The binder, an antibody Fv, covers a mostly helical surface of a bacterial DUF1330 domain-containing protein, where acidic side chains lie among aromatic and aliphatic ones and loops complete the site. All structures and binding changes described here are computed from modelled interfaces, not measured.

Target sequence: MPEDPPPCTLVQLFLPLRGADGHPWPRTLFDGVRDELTTRFGGATAFLRAPAAGAWEDPGGEVQRDEVVLVEVMTDGLDRAWWADYRASLETRFAQQAVLIRAMAVERL

Starting design: VH: QVQLVQSGAEVKKPGSSVKVSCKASGGNVRSSFIHWVRQAPGQGLEWIGRILFRSGSPNYNQKFKGRATITADKSTSTAYMELSSLRSEDTAVYYCAREDKSKGAPFGYWGQGTLVTVSS VL: QIQLTQSPSSLSASVGDRVTITCSASSSGIVIYWYQQKPGKAPKAWIYYTENLLSGVPSRFSGSGSGTDYTLTISSLQPEDFATYYCQQLNFSSSTFGGGTKVEIK

This is the structural model for those sequences.
């Protein structure tokens, strides 16, 4: 007898663009993340974003290097155990000690 | 340095169960996946499943769902794989493998293997 | 579940030959790893992320590919390269191995 829909949650994954050697990770690594999240959560909710070129192009200011690929997905609810395991898998695949994942409640309009 | 030490060889009868252990040491064991892989004589490698020590939550190859049980004991840094309803085709060397996070290699370290023989 | 088909299943070649092993996947968007296994031994990680050699792997080995088609190449085969080579895919849900390619030295 559910009166309300599950809460809508926006999950953001901050993945490094480059490995420790300074070379970008292969695109297939990011495509795999997108495909996994699309399969789990539906094809309309996963986005890949590169760091903004504007931060690198700030004229007259200090050069800021922000080489993070932002992946976003909207979910119904939040399965914390699943996300803990998923984060651990990304830490392996991107050779990271820790991968930042954030979740926030959102309203679907 | 990373080590994976597995339990010794076993001989089992059809219909019984076997439980193989894999003690992990070195590095940050709790945040690492442990995978289980088997190899029948003269055959290729077959992934059984995995577990993360921190969560204790396993994933399985669909072929082994219902027969394989993978568990982890965080206090002893030991993972276990139990296979039930054994048949002769389950005769294999069973390996555990652990990631090398510094290289992004999910099967960077391997145990020595445990031979399980199923015969009547 | 993603299937990996390795070809050939076995081959014989002379020292100095160029050897190519292929691995075809049933779908794209995967990460491919390669392993070397000698008889009686556990497999060794050999190539990760399709093309990166692990430490200690000789530079005569290379990996390449994209989409569904991947290769492992030995530019000049040496006697110590006698082994079976396996490709592997790993994603969050599962892992599968190719059937293996046994390399024999004449």
């Amino acid at each position: 007898m559910p009166e309300d829909p599950p809460p809508c949650t926006l999950v953001q994954l901050f993945l490094p663009l480059r490995g420790a050697d300074g070379h970008p990770w292969p695109r297939t690594l990011f495509d795999g993340v997108r495909d996994e999240l699309t399969t789990r959560f539906g094809g309309a909710t996963a986005f890949l974003r590169a760091p903004a070129a504007g931060a690198w192009e700030d004229p007259g200011g200090e050069v800021q290097r922000d080489e993070v690929v932002l992946v976003e997905v909207m979910t119904d609810g939040l399965d914390r155990a699943w996300w803990a395991d998923y984060r651990a898998s990304l830490e392996t695949r991107f050779a990271q000690q820790a991968v930042l994942i954030r979740a926030m409640a959102v309203e679907r309009l | 340095q990373v080590q994976l030490v597995q339990s010794g060889a076993e001989v089992k009868k059809p219909g019984s169960s076997v439980k193989v252990s894999c003690k992990a040491s070195g590095g940050n064991v709790r945040s690492s996946f442990i995978h289980w892989v088997r190899q029948a004589p003269g055959q290729g490698l077959e992934w059984i499943g995995r577990i993360l020590f921190r969560s204790g939550s396993p994933n399985y190859n669909q072929k082994f769902k219902g027969r394989a049980t993978i568990t982890a004991d965080k206090s002893t840094s030991t993972a276990y794989m139990e296979l039930s309803s054994l048949r002769s085709e389950d005769t294999a060397v069973y390996y555990c493998a652990r990631e090398d996070k510094s290289k992004g290699a999910p099967f960077g370290y391997w145990g020595q293997g445990t031979l399980v023989t199923v015969s009547s | 579940q993603i299937q990996l088909t390795q070809s050939p299943s076995s081959l014989s070649a002379s020292v100095g030959d160029r050897v190519t092993i292929t691995c075809s996947a049933s779908s794209s968007g995967i990460v491919i790893y390669w392993y070397q296994q000698k008889p009686g031994k556990a497999p060794k990680a050999w190539i990760y992320y399709t093309e990166n050699l692990l430490s200690g792997v000789p530079s005569r080995f290379s990996g390449s590919g994209s989409g569904t088609d991947y290769t492992l190449t030995i530019s000049s085969l040496q006697p110590e390269d006698f082994a079976t080579y396996y490709c592997q895919q790993l994603n969050f849900s599962s892992s599968t191995f190719g059937g293996g390619t046994k390399v024999e030295i004449k």

Numbering runs sequentially along each chain rather than by an antibody scheme. In the starting design, which serves as the first lead, the heavy chain meets the target helix from D85 to T92. Light-chain Y49 rests against target W25, L29 and R93, while light-chain F92 lies among target E36, W82, D85, Y86 and S89.

## Variant 1

Under the light-chain F92H mutation, interaction with the target is predicted to be essentially unaffected, and the current lead stays. This CDR-L3 histidine keeps the backbone hydrogen bond to target E36 and the packing against E36 and Y86. It loses contact with W82, D85 and S89, which an added hydrogen bond to E36 may offset.

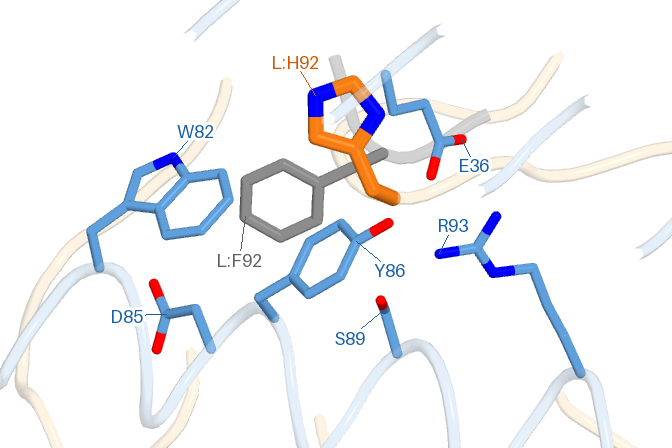
Light-chain F92H, with the old side chain gray, the new one orange, and target residues including E36, W82 and Y86 blue. Only one of the repeated predictions is pictured each time, with dashes for its possible hydrogen bonds; a bond that most other predictions lack is treated as absent in the text.

## Variant 2

The sequence containing heavy-chain E99K and light-chain N91L is predicted to bind more loosely than the current lead. The CDR-H3 lysine trades a hydrogen bond to target T92 for one to the Q96 backbone, and heavy-chain K101 loses its salt bridge to target E91. Light-chain position 91 only grazes target E36 either way, so the charge reversal is the likelier cause, though it is not isolated.

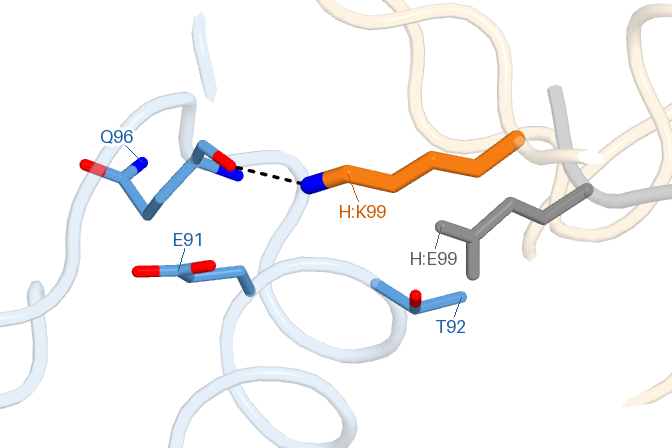
Heavy-chain E99K with target E91, T92 and Q96.

## Variant 3

In silico, heavy-chain S55T should not appreciably alter affinity. Threonine preserves the hydroxyl and the hydrogen bond from CDR-H2 to target D85. Its extra packing on that aspartate brings no evident benefit, and serine stays.

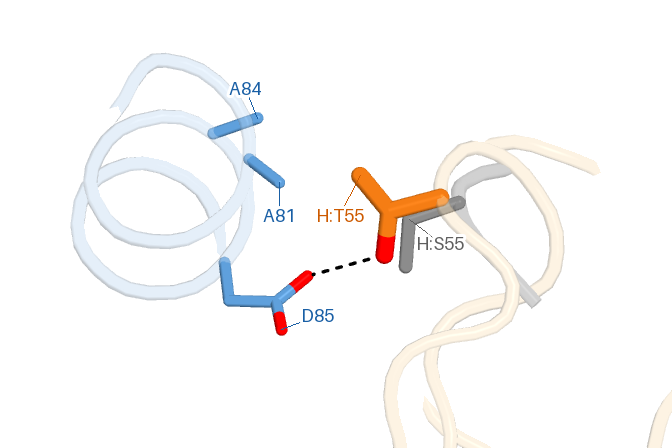
Heavy-chain S55T with target A81, A84 and D85.

## Variant 4

Next to the current lead, the variant with heavy-chain K101T and light-chain V31Y, Y49I and F92Q is predicted to bind far worse. No reliable complex emerges, so its contacts are unknown. The mutations remove the lysine that pairs with target E91, strip out two well-packed aromatic rings and add bulk beside target L29, any of which could contribute.

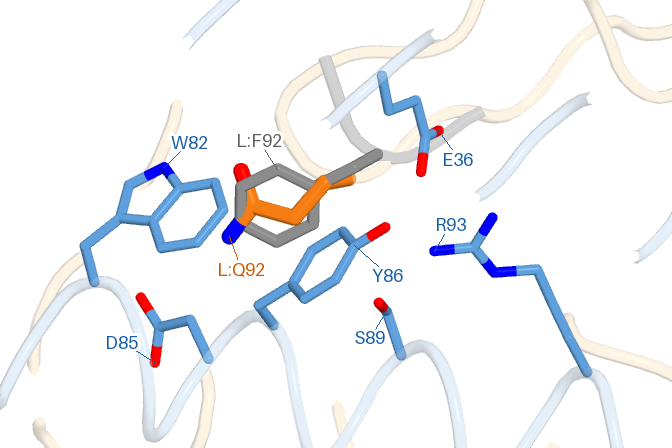
Light-chain F92Q with target E36, W82 and Y86.

## Variant 5

In terms of predicted binding, heavy-chain S55Y and S102R with light-chain Y49F and F92L are a large step backward. The binder cannot be placed with confidence. In the current lead, light-chain Y49 hydrogen-bonds to the target backbone at T92 and R93, which a phenylalanine side chain cannot do. The small hydroxyl side chain at target D85 and the ring at light-chain 92 are also replaced, so the cause is unresolved.

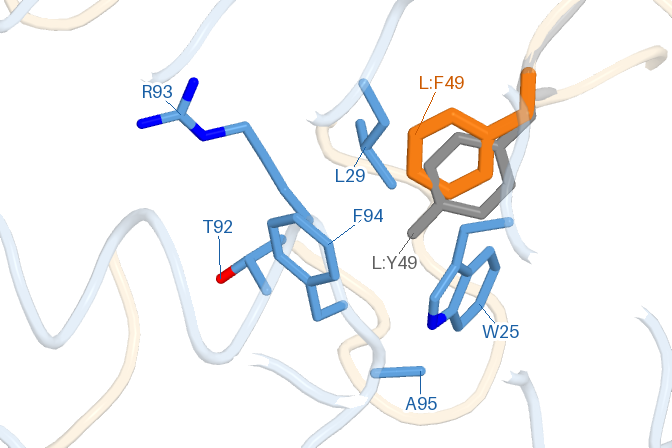
Light-chain Y49F, laid onto the earlier design's pose, with target W25, L29, T92 and R93.

## Variant 6

With heavy-chain S57H, S102F and G104L plus light-chain F92T, interaction is expected to be strongly disfavoured. The binding geometry is uncertain. Small heavy-chain residues that skirt target D85, T92 and A95 become bulky and might crowd the interface, while threonine probably cannot span the surface that light-chain F92 covers.

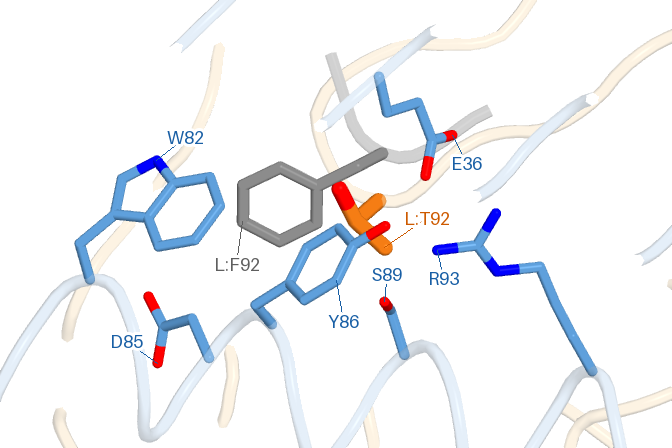
Light-chain F92T, laid onto the earlier design's pose, with target E36, W82 and Y86.

## Variant 7

The sequence containing light-chain V31W and F92T is predicted to bind much more loosely. It yields no dependable pose. Tryptophan may be too large where valine meets target L29, or losing the CDR-L3 ring may suffice to explain the drop.

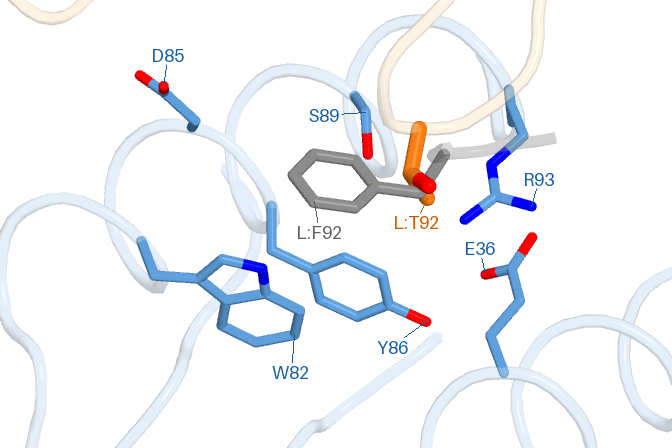
Light-chain F92T with target E36, W82, Y86 and S89.

## Variant 8

In silico, heavy-chain S55Y, S57R, K101N and G104L should lower affinity sharply. Their new contacts cannot be assigned. Asparagine cannot keep the salt bridge to target E91, and the other mutations put large side chains near target D85, T92 and A95. An unchanged light chain is apparently not enough to compensate.

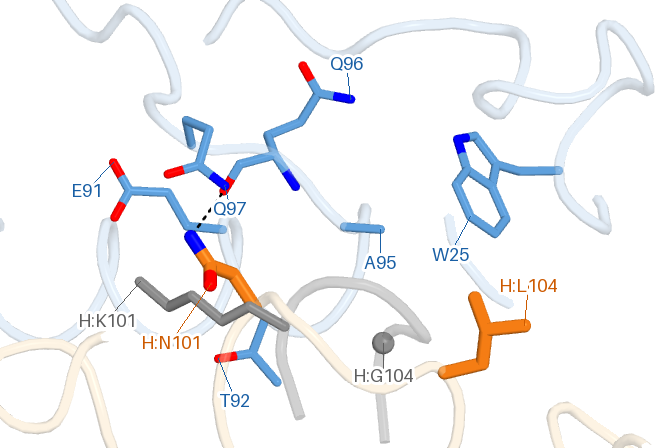
Heavy-chain K101N and G104L with target E91, T92, A95 and Q96.

## Variant 9

Next to the current lead, the light-chain F92L variant is modelled to bind far worse. The pose is again unreliable, but here a single mutation is responsible. Leucine is hydrophobic but branched, whereas the tolerated histidine is polar but flat. This suggests that the site around target E36 and Y86 needs an aromatic ring more than hydrophobicity alone.

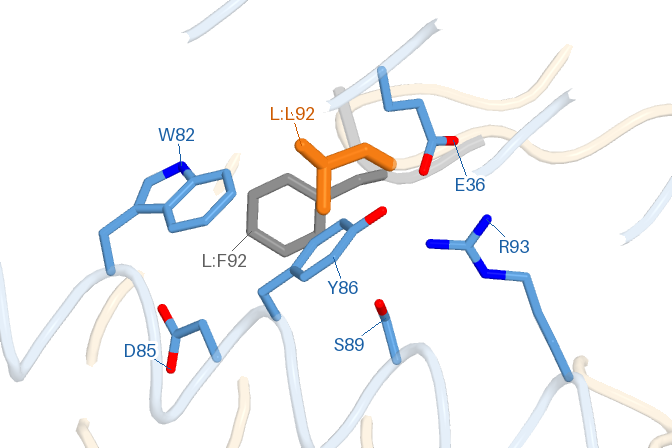
Light-chain F92L with target E36, W82, D85 and Y86.

## Variant 10

In terms of computed binding, light-chain I30V is neither a gain nor a loss. Both side chains merely brush target T28 from CDR-L1, so trimming a carbon probably costs little. The starting design remains the current lead.

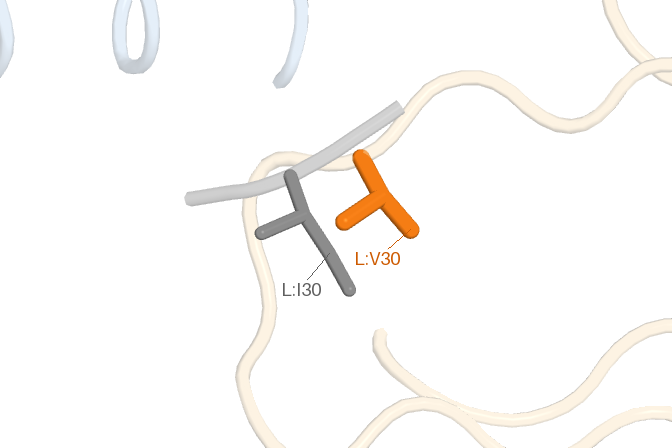
Light-chain I30V, with no target residue close enough to draw.

## Variant 11

Under the light-chain S93F mutation, interaction is predicted to be strongly favoured. Serine makes no lasting contact, whereas phenylalanine packs against target E36 and T39, plausibly extending the CDR-L3 footprint over the nonpolar parts of those side chains. Elsewhere, light-chain V31 gains contact with target T28, and light-chain Y49 loses its hydrogen bond to the target T92 backbone. This variant becomes the current lead.

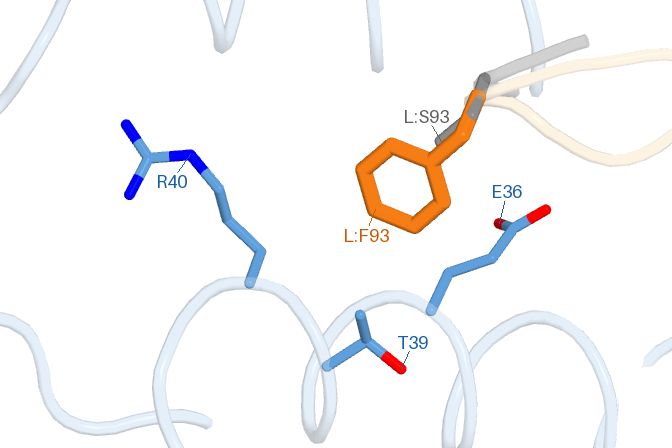
Light-chain S93F with target E36, T39 and R40.

## Variant 12

The sequence containing heavy-chain S57N and light-chain V31L is predicted to bind more tightly. Leucine reaches both target T28 and L29, where the current lead's valine rests only on T28. The asparagine gives up a hydrogen bond that serine makes to target D85 and only skims A81 and D85. Longer aliphatic reach therefore seems the likelier source of the gain, although neither mutation is tested alone. Both are carried forward.

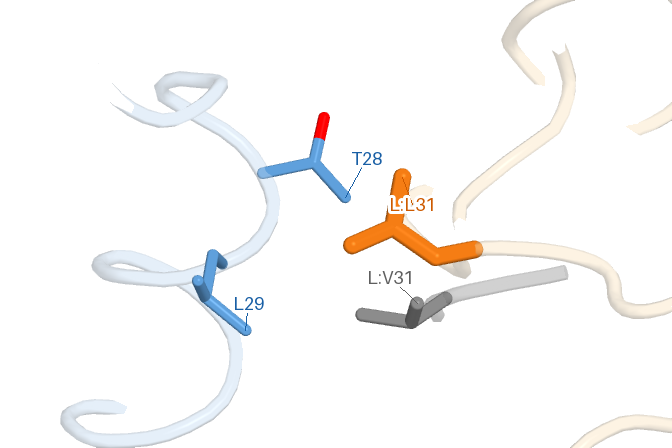
Light-chain V31L with target T28 and L29.

## Variant 13

In silico, light-chain I32L should leave affinity about the same. Neither isomer engages the target consistently from this CDR-L1 position, and isoleucine is retained.

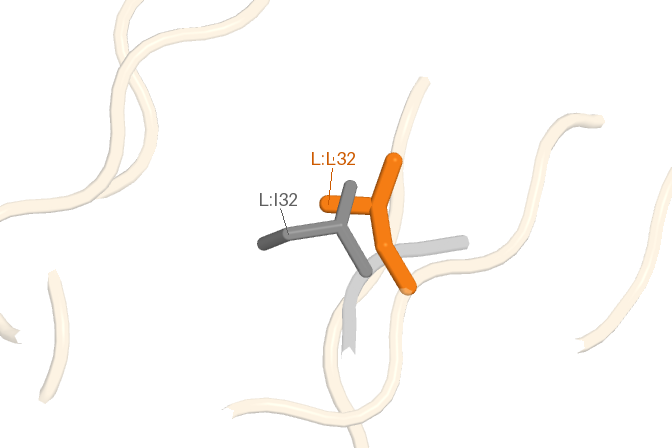
Light-chain I32L, with no target residue near enough to show.

## Variant 14

Next to the current lead, the variant with light-chain N91H and F93S is expected to bind far worse. Returning to serine removes the packing on target E36 and T39, while position 91 stays at the fringe of E36. The lost ring probably outweighs a new contact between heavy-chain P106 and target T92, though the histidine may share responsibility.

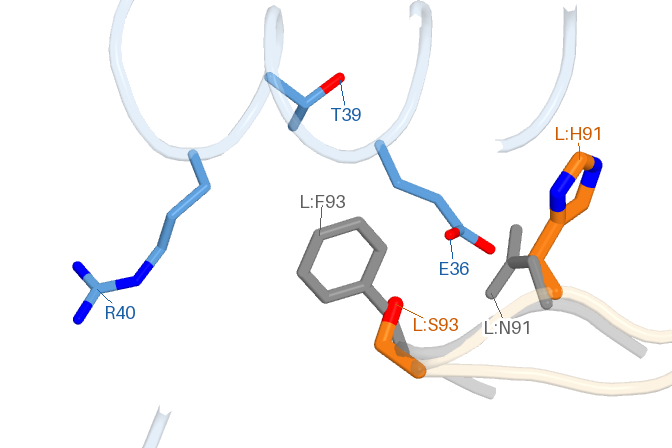
Light-chain F93S and N91H with target E36, T39 and R40.

## Variant 15

In terms of predicted binding, light-chain F93D is a step backward from the current lead. Aspartate keeps none of the ring's packing on target E36 and T39, and its negative charge may be poorly suited beside E36. Phenylalanine stays.

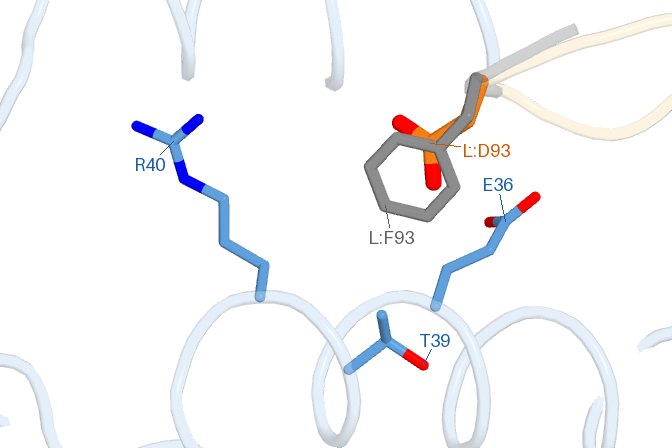
Light-chain F93D with target E36, T39 and R40.

## Variant 16

Under the heavy-chain S102R mutation, modelled interaction is essentially unaffected, and the change is not kept. Arginine, like serine, has only glancing contact with target A95, so its charge appears to find no partner. This mutation is thus unlikely to explain variant 5 by itself.

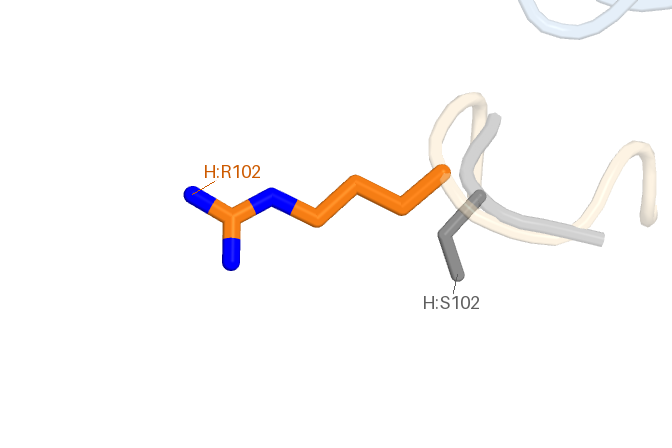
Heavy-chain S102R, with no target residue close enough to draw.

## Variant 17

The sequence containing heavy-chain F53I, N57S, K103Y and P106A is predicted to bind more tightly and becomes the current lead. The mutated residues' contacts do not explain this. Positions 53 and 103 have no stable contact before or after, the restored serine only grazes target D85, and alanine loses proline's marginal contact with target T92.

The effect may be indirect, through the shapes of CDR-H2 and CDR-H3. Heavy-chain K101 gains packing on target A95 and a hydrogen bond to the Q96 backbone, and heavy-chain R54 no longer lies near the like-charged target R87. Against this, heavy-chain L52 loses contact with target A88, and heavy-chain E99 loses its hydrogen bond to target T92. No single mutation can be credited.

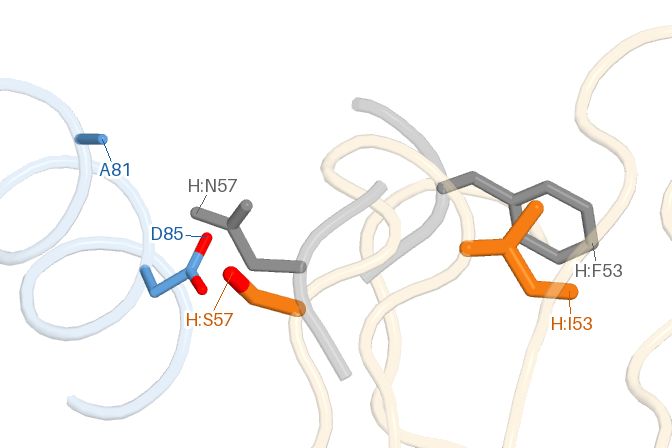
Heavy-chain N57S and F53I with target A81 and D85.

## Variant 18

In silico, light-chain F92Y should not noticeably alter affinity. Tyrosine reproduces the packing on target E36, W82, D85, Y86 and S89 and the backbone hydrogen bond to E36, consistent with the ring being what matters. Phenylalanine is retained.

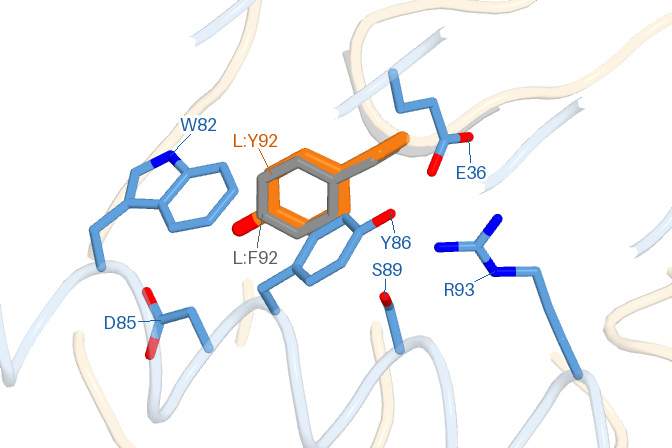
Light-chain F92Y with target E36, W82, D85, Y86 and S89.

## Final design and target preferences

Variant 17 is the best design overall and is predicted to bind far better than the start, with a confidently modelled interface. It carries light-chain V31L and S93F and heavy-chain F53I, K103Y and P106A.

Final design: VH: QVQLVQSGAEVKKPGSSVKVSCKASGGNVRSSFIHWVRQAPGQGLEWIGRILIRSGSPNYNQKFKGRATITADKSTSTAYMELSSLRSEDTAVYYCAREDKSYGAAFGYWGQGTLVTVSS VL: QIQLTQSPSSLSASVGDRVTITCSASSSGILIYWYQQKPGKAPKAWIYYTENLLSGVPSRFSGSGSGTDYTLTISSLQPEDFATYYCQQLNFFSSTFGGGTKVEIK

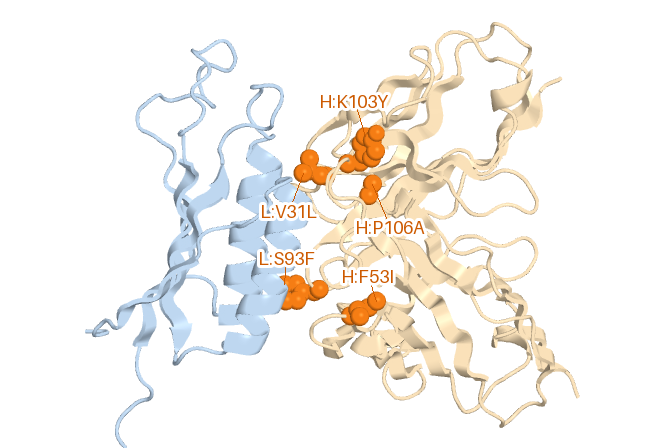
The final complex, with the target pale blue, the binder pale orange and side chains that differ from the start as orange spheres.

The predictions favour neighbouring aromatic rings in CDR-L3, both against target E36. Light-chain 92 accepts phenylalanine, tyrosine or histidine, and phenylalanine at light-chain 93 extends the contact to target T39. Leucine at light-chain 31 appears to suit target P26, T28 and L29, while light-chain Y49 supplies a ring for target W25 and L29 and a hydrogen bond to the R93 backbone.

On the heavy chain, the favoured design sets hydrophobic F33 and L52 against the target helix at D85, A88 and S89. Serine or threonine at heavy-chain 55 hydrogen-bonds to target D85, and the long side chain of heavy-chain K101 lies by target T92, A95 and Q96.

The predictions argue most directly against leucine at light-chain 92 and serine or aspartate at light-chain 93. Evidence from combined mutations also cautions against other non-aromatic residues at light-chain 92, large rings at light-chain 31 or heavy-chain 55, bulk at heavy-chain 104, charge reversal at heavy-chain 99, and replacing light-chain Y49 or heavy-chain K101.